# A Nanobody Against a Bacterial Sugar Transport Protein

Let us begin with a methionine. It sat on a helix in the middle of the binding site, offering a long, flexible, nonpolar side chain. A glycine-rich loop led into that helix, and a leucine and a threonine from another helix lay nearby. The protein was the lactose/cellobiose-specific IIB subunit of a bacterial phosphotransferase system.

The target sequence: MKKILVACGTGMATSTMISEKIKGILEEKGIDCVINQCILSEIASNASNVDLIVTSMRVDEEYNAPVLLGTAFLTGINEEEATEKLLEILS

The starting nanobody: QVQLQESGGGLVQAGGSLRLSCAASGSTLIVYVTGWYRQAPGKQRELVAVINRGFSVYADSVKGRFTISRDNAKNTVYLQMDSLRPEDTAVYYCNAEIFGEEEEEYWGQGTQVTVSS

The two are predicted to dock like this:
């Protein structure tokens, strides 16, 4: 069971879209996951014991889990590379 | 600066249909995650449907009954609402979000949908 935190600036719609894209990818690969959402300012308090943090914008802080920029899942630009990195981190 | 204008709300009998429209001015909706929220009296605003680049996500309560679509030429997002139920009664709000370095969020004024039993 992989634990993923999706963090965005203000909107629920963007983080929901990213979450559903990731869920679809992992489901296709047979990887069980739990996805939680938070705002960017809450990452540190929500990042304990997670396997991956996915963000809607670049963050400079380091956390106890890898950080992946999730905008590729929204734009489609470099989505293959983002998918490969997602799977590499969660393998 | 984006301005959103909803239309298409009204009174309809249960089982009926309505089509909501959200016309945007000031910028193209292509660069946005665009969707619909609703708020019933005494309840929190909830996400109904959202669309980005042909990918759509729906709340469980409306799956199979509501369809979101976008017409890029008209810069307009639609919500087709079929098989309406009294519990769908709410003010429906259009929302547009830009993501990345310049996260911005815009809301329409809302349009009332009332479904009579």
């Amino acid at each position: 069971m992989k634990k993923i935190l999706v963090a965005c600036g203000t909107g629920m719609a963007t983080s929901t879209m990213i979450s559903e894209k990731i869920k679809g990818i992992l489901e296709e690969k047979g990887i069980d996951c739990v996805i939680n959402q938070c705002i960017l300012s809450e990452i540190a308090s929500n990042a304990s014991n997670v396997d991956l943090i996915v963000t809607s914008m670049r963050v400079d802080e380091e956390y106890n889990a890898p950080v992946l920029l999730g905008t590729a899942f929204l734009t489609g630009i470099n989505e293959e590379e983002a998918t490969e990195k997602l799977l590499e981190i969660l393998s | 600066q984006v301005q959103l204008q909803e239309s298409g709300g009204g009174l309809v009998q249960a089982g009926g249909s309505l089509r909501l429209s959200c016309a945007a001015s000031g910028s193209t909706l292509i660069v946005y995650v665009t969707g619909w929220y609703r708020q019933a009296p005494g309840k929190q605003r909830e996400l109904v449907a959202v669309i980005n680049r042909g990918f759509s996500v729906y709340a469980d309560s409306v799956k199979g009954r509501f369809t979101i679509s976008r017409d890029n030429a008209k810069n307009t997002v639609y919500l087709q609402m079929d098989s309406l139920r009294p519990e769908d009664t709410a003010v429906y709000y259009c929302n547009a979000e830009i993501f990345g370095e310049e996260e911005e969020e815009y809301w329409g004024q809302g349009t009332q949908v009332t479904v009579s039993s």

Positions are numbered sequentially along each chain, without an antibody numbering scheme. Every effect described here was computed by scoring the interface of a predicted structure, and none was measured.

At the start, the binder's CDR2 covered that methionine, target M17, while CDR1 and framework residues gathered around target A13. CDR3 reached the target's G9–G11 loop and its helical pair L74 and T75. Each candidate was compared with the baseline, meaning the best design up to that point.

## The rim of the site

The first candidate carried E101→I in CDR3, and predicted affinity stayed about level. The glutamate had formed a salt bridge with target R58, whereas isoleucine only grazed target M57. Binder R53 also lost its hydrogen bond to the backbone of target L74. The salt bridge was apparently worth little, as is common when water competes for the charges. The baseline kept E101.

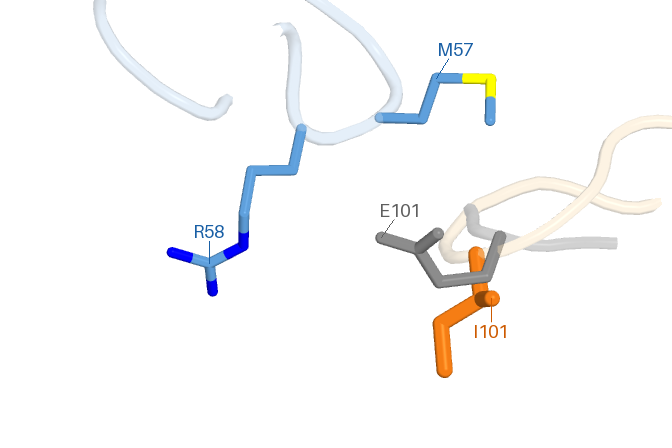
E101→I beside target M57 and R58, with the old side chain in gray, the new one in orange and target residues in blue. These views use one predicted model apiece and draw its polar contacts as dashes; the discussion ignores those that don't recur across predictions.

With V57→Y in CDR2, predicted affinity rose. Valine had rested against target M17 and E20, and tyrosine lay against T16 and E20. Elsewhere, binder V33 gained contact with target T14, although binder F55 left target M17 and binder R53 lost its bond to the target L74 backbone. The broad ring plausibly covered this stretch of helix better than valine could. Y57 entered the baseline.

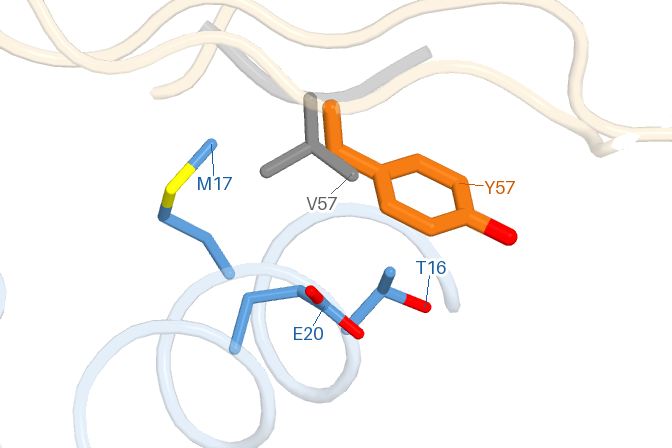
V57→Y with target T16, M17 and E20.

## The surface between the helices

The next candidate combined N52→F + G54→R + F55→R and was superior by the score. Binder N52 had touched target M17 and hydrogen-bonded to K21. Phenylalanine instead spanned M17, L74 and T75, linking nonpolar surfaces on both target helices. At binder position 55, phenylalanine had leaned only on target K21. Arginine lay along M17 and K21 and hydrogen-bonded to the backbone of M17, F73 and L74, a job suited to a long chain tipped with donors.

R54 found no lasting partner. Binder E97 gained a bond to the target M12 backbone, and binder R53 no longer sat near the like charge of target K21, though R53 and V33 each gave up some packing. No single substitution could be credited, and all three were carried forward.

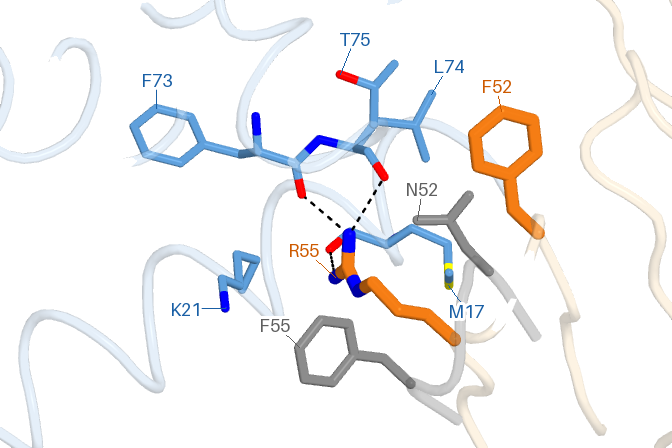
F55→R and N52→F among target M17, K21, F73, L74 and T75.

Then came V33→I + V50→N + F52→L, whose predicted effect was strongly negative. In the baseline, binder V33 touched target A13 and L74, V50 touched A13 and M17, and F52 bridged the helices. The candidate could not be placed reliably, so its contacts were unknown. A polar asparagine in this nonpolar cluster and the loss of the ring were both plausible causes. The baseline stood.

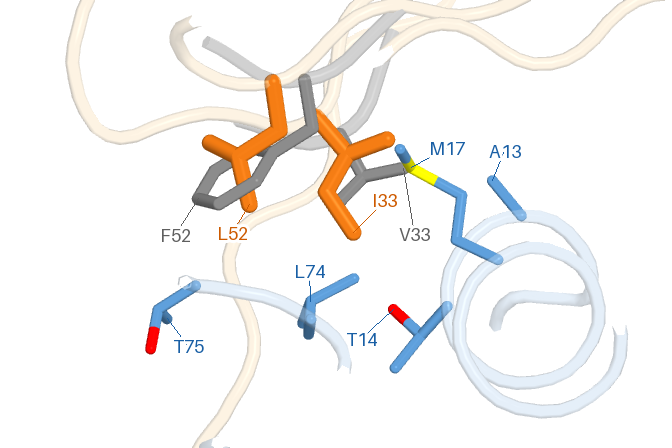
V33→I and F52→L with target A13, T14, M17, L74 and T75.

## CDR3 and the glycine-rich loop

For F99→M + E103→Y + E105→Q, predicted affinity decreased. Binder F99 had rested on target L74 and T75, and methionine spread over T14, S56, T71 and L74. Binder E103 had hydrogen-bonded to target S56 and the backbone of G9 and T10. Tyrosine stayed against G9 but bonded only to the G11 backbone. Q105 loosened the contact with target T10, and binder F52 slipped off target T75. A carboxylate may suit this loop's backbone amides better than a ring, though that substitution was not tested alone. None of the three was kept.

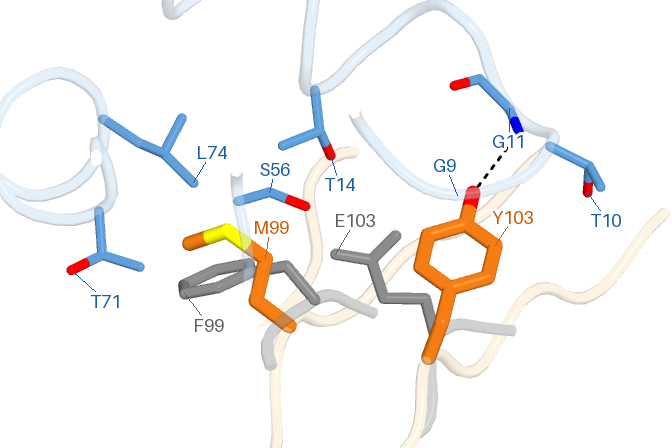
E103→Y and F99→M with target G9, T10, G11, T14, S56, T71 and L74.

## Around target M17 and L74

F52→I + S56→G + F99→N was predicted to be very harmful and was set aside. Both binder phenylalanines had covered target L74 and T75, while binder S56 had merely brushed M17. No dependable arrangement of the complex emerged. Removing both rings may have left too little nonpolar surface to hold that patch.

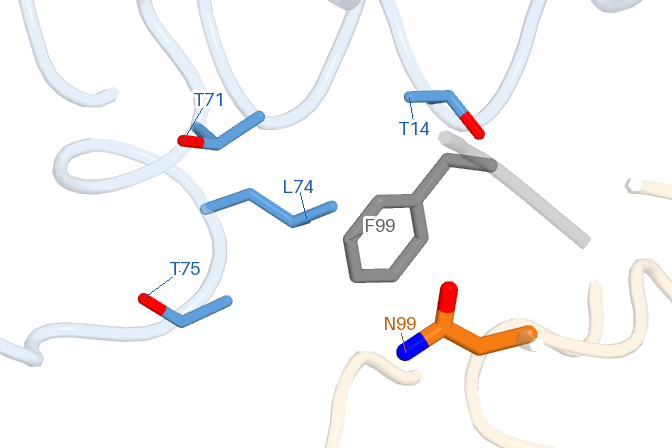
F99→N, with the variant laid onto the earlier design's pose, near target T14, T71, L74 and T75.

What about F52→I alone? Predicted affinity fell sharply. Isoleucine kept target M17 but reached neither L74 nor T75. Binder R55 lost its bond to the target L74 backbone, and binder E103 lost its packing against target G9. New contacts, from binder R53 to target T75 and a salt bridge from binder R55 to target E79, did not compensate. Here we had an isolated substitution, and it suggested that being nonpolar was insufficient without the ring's reach and shape. F52 stayed.

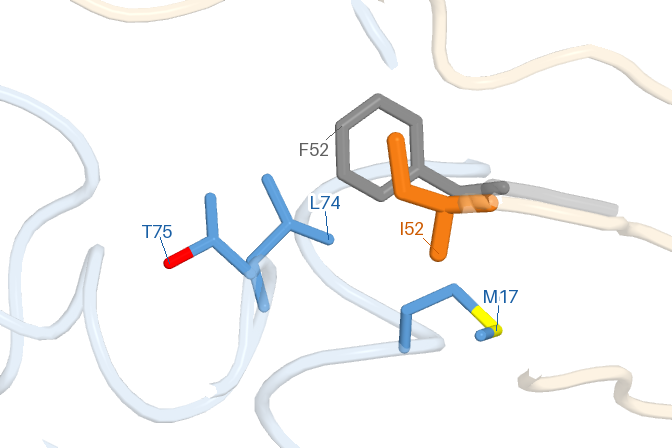
F52→I beside target M17, L74 and T75.

The candidate with V33→M + V50→L + R55→L was inferior by the score. The larger side chains touched more of the target, M33 adding T14 and M17, and L50 adding T16. Yet leucine at position 55 could make none of arginine's backbone hydrogen bonds, and framework residues Y37 and L47 lost their hold on target A13. Extra packing seemingly failed to repay those losses, so the baseline was retained.

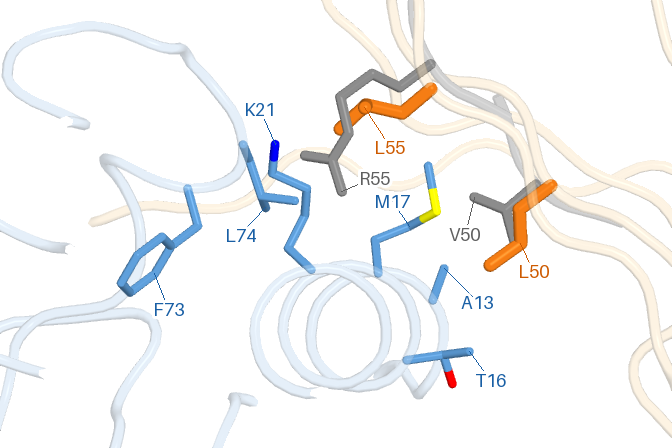
R55→L and V50→L with target A13, T16, M17, K21, F73 and L74.

## CDR1 and the helix tip at target A13

V31→N, in CDR1, was predicted to be harmless but brought no gain. Neither valine nor asparagine made a persistent contact with the target, which probably explained the indifference to polarity here. The baseline kept valine.

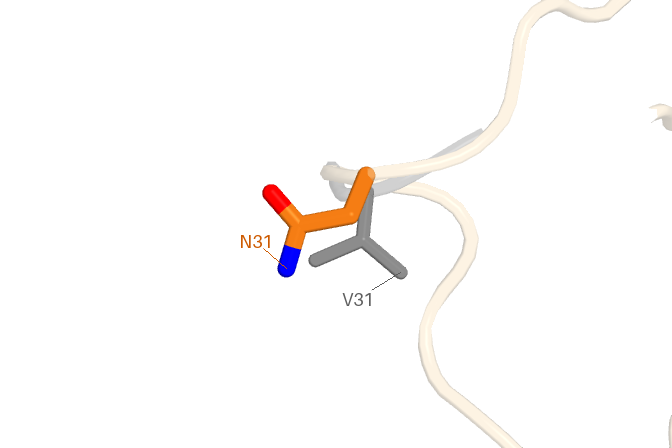
V31→N, with no target residue close enough to be drawn.

With V33→I + F52→Y + E97→Q, predicted affinity decreased steeply. Binder E97 had hydrogen-bonded to the backbone of target M12, A13 and T14, as well as the T14 side chain. Glutamine kept only the bonds to T14. The first turn of a helix exposes amide groups that welcome a negative charge, so neutralizing E97 was a likely cost. However, Y52 also lost target T75 and I33 added target T14, leaving the cause unresolved. The candidate was dropped.

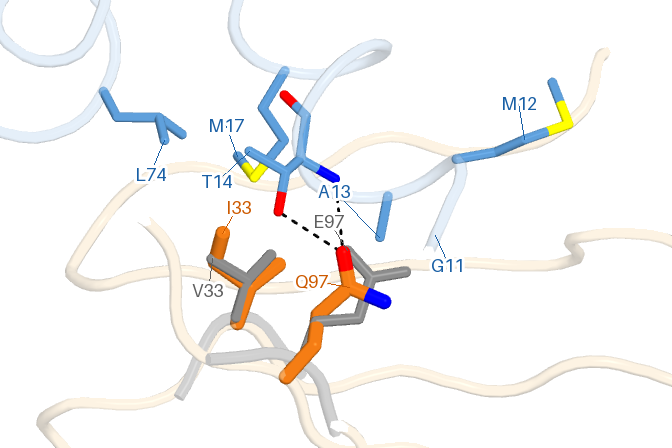
E97→Q and V33→I with target G11, M12, A13, T14, M17 and L74.

Next was V33→T + R53→L + R55→P, which proved far inferior by the score. T33 touched target A13 and M17 in place of A13 and L74, and L53 settled against target T75, which arginine had only skimmed. Proline held none of R55's contacts, and binder R54 now sat near the like charge of target K21. Lost hydrogen bonds, repulsion and proline's constraint on the loop could all have contributed. Nothing was carried forward.

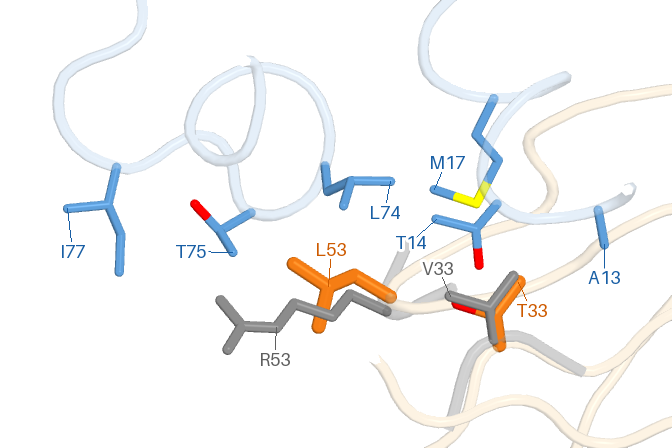
V33→T and R53→L near target A13, T14, M17, L74, T75 and I77.

V33→F + R53→K + G100→D had a large negative predicted effect. Binder V33 had fitted against target A13 and L74, while R53 and G100 had made only glancing contacts. The prediction gave no trustworthy placement from which to read new ones. Phenylalanine might have crowded the valine's space, or aspartate might have disturbed CDR3. The baseline was unchanged.

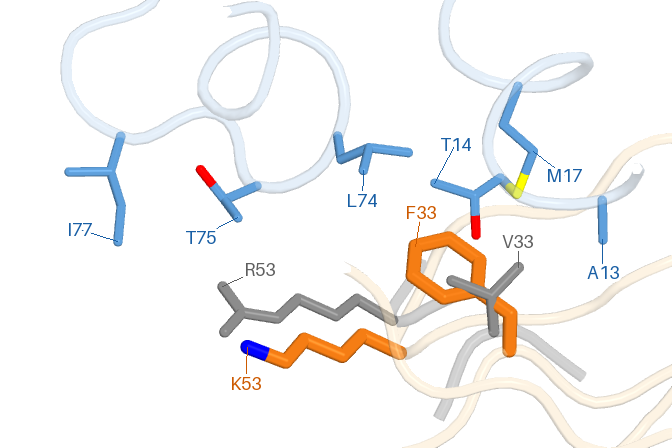
V33→F and R53→K with target A13, T14, M17, L74, T75 and I77.

## The loops flanking target L74

The single substitution F99→Y left predicted affinity essentially where it was. Tyrosine covered target L74 and T75 just as phenylalanine had, although binder E103 lost its packing against target G9. The shared ring seemed to do the work, with the hydroxyl simply tolerated. F99 remained in the baseline.

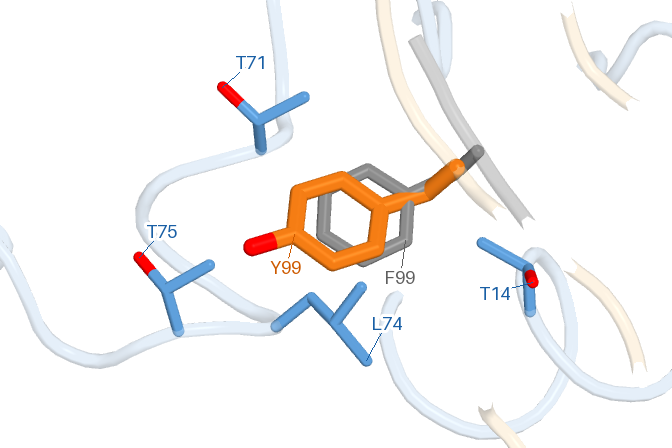
F99→Y beside target T14, T71, L74 and T75.

Under F52→L + R55→S + S56→I, predicted affinity fell. L52 retained target L74 but not M17 or T75. Serine, much shorter than arginine, only brushed M17 and made none of the backbone bonds. Binder position 56 stayed marginal, and binder V33 lost target L74. The smaller side chains at 52 and 55 apparently no longer tied the helices together, and the candidate was not adopted.

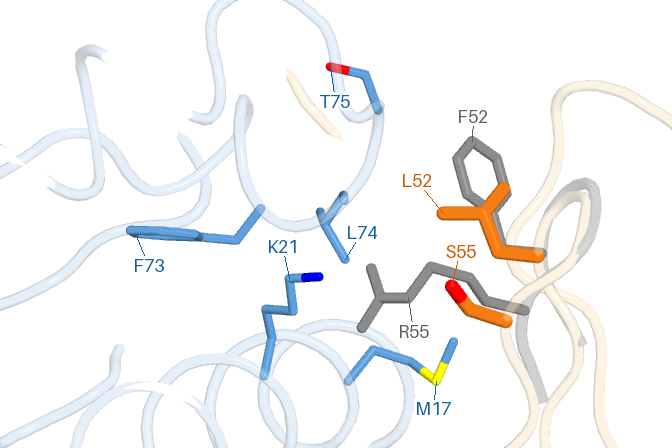
R55→S and F52→L with target M17, K21, F73, L74 and T75.

The combination V50→L + R55→M + G100→M was predicted to be harmful. M55 lay against target M17 and L74 without arginine's hydrogen bonds, L50 added target T16, and M100 scarcely reached target T71. Binder V33 lost target L74. As in the earlier candidate containing L50, binder Y37 and L47 lost their contacts with target A13, hinting that extra bulk at position 50 pushed the framework away. The baseline held.

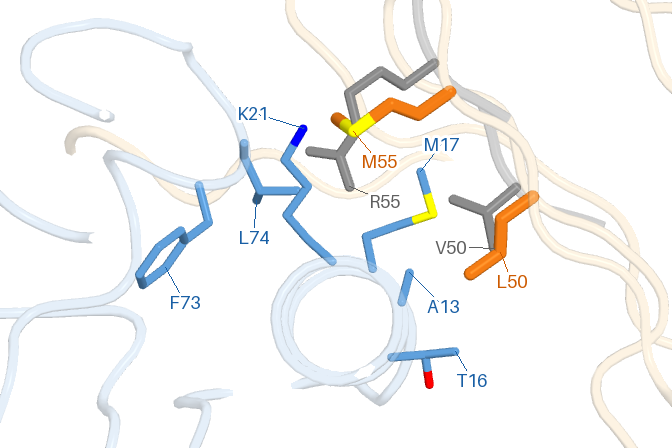
R55→M and V50→L with target A13, T16, M17, K21, F73 and L74.

## The periphery and target T10

With T28→D + S56→T + E105→D, predicted affinity increased, and the candidate became the baseline. Binder position 28 had no stable target contact before or after, position 56 still only grazed target M17, and D105 rested on target T10 as glutamate had. The contacts did not explain the gain.

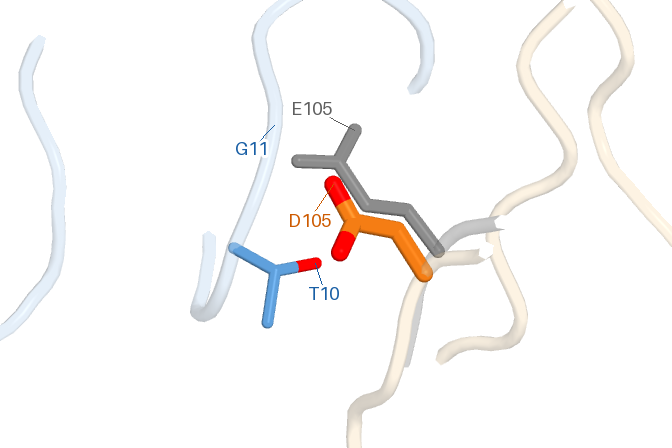
E105→D beside target T10 and G11.

## The interface as a whole

That candidate was the best overall, far superior to the start by the score and with a confidently predicted interface. It carried T28→D + N52→F + G54→R + F55→R + S56→T + V57→Y + E105→D.

Its sequence: QVQLQESGGGLVQAGGSLRLSCAASGSDLIVYVTGWYRQAPGKQRELVAVIFRRRTYYADSVKGRFTISRDNAKNTVYLQMDSLRPEDTAVYYCNAEIFGEEEEDYWGQGTQVTVSS

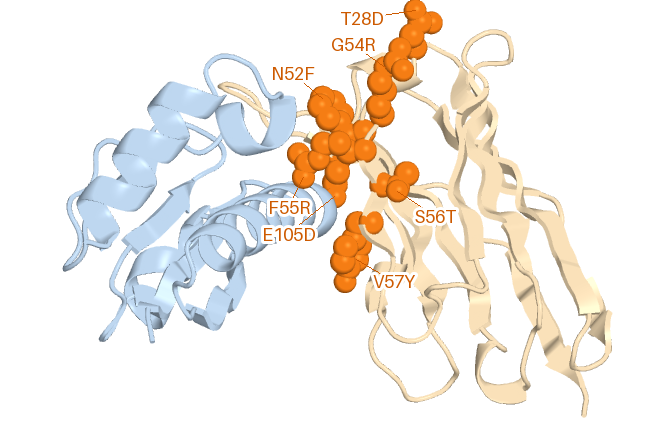
The whole final complex, with the target in pale blue, the binder in pale orange and side chains that differ from the start as orange spheres.

So what did this target want? Between its helices, the predictions favored phenylalanine at binder position 52, which in the final model rested on target L74 alone. Beside it they favored arginine at 55, bonding to the backbone of target M17, F73 and L74. They also preferred tyrosine at 57, against target T16 and E20, and accepted either phenylalanine or tyrosine at 99, over target L74 and T75.

Around target A13, the favored designs kept small valines at binder positions 33 and 50, with framework Y37 and L47 in contact. They kept glutamates at 97 and 103, facing the backbone of the target's helix tip and glycine-rich loop. Binder positions 31 and 101 tolerated the substitutions tried.

The clearest thing to avoid was isoleucine in place of the ring at 52. The predictions also disfavored replacing R55, removing the charge at 97 or 103, and adding bulk or polarity at 33 or 50, although those lessons came only from combined substitutions.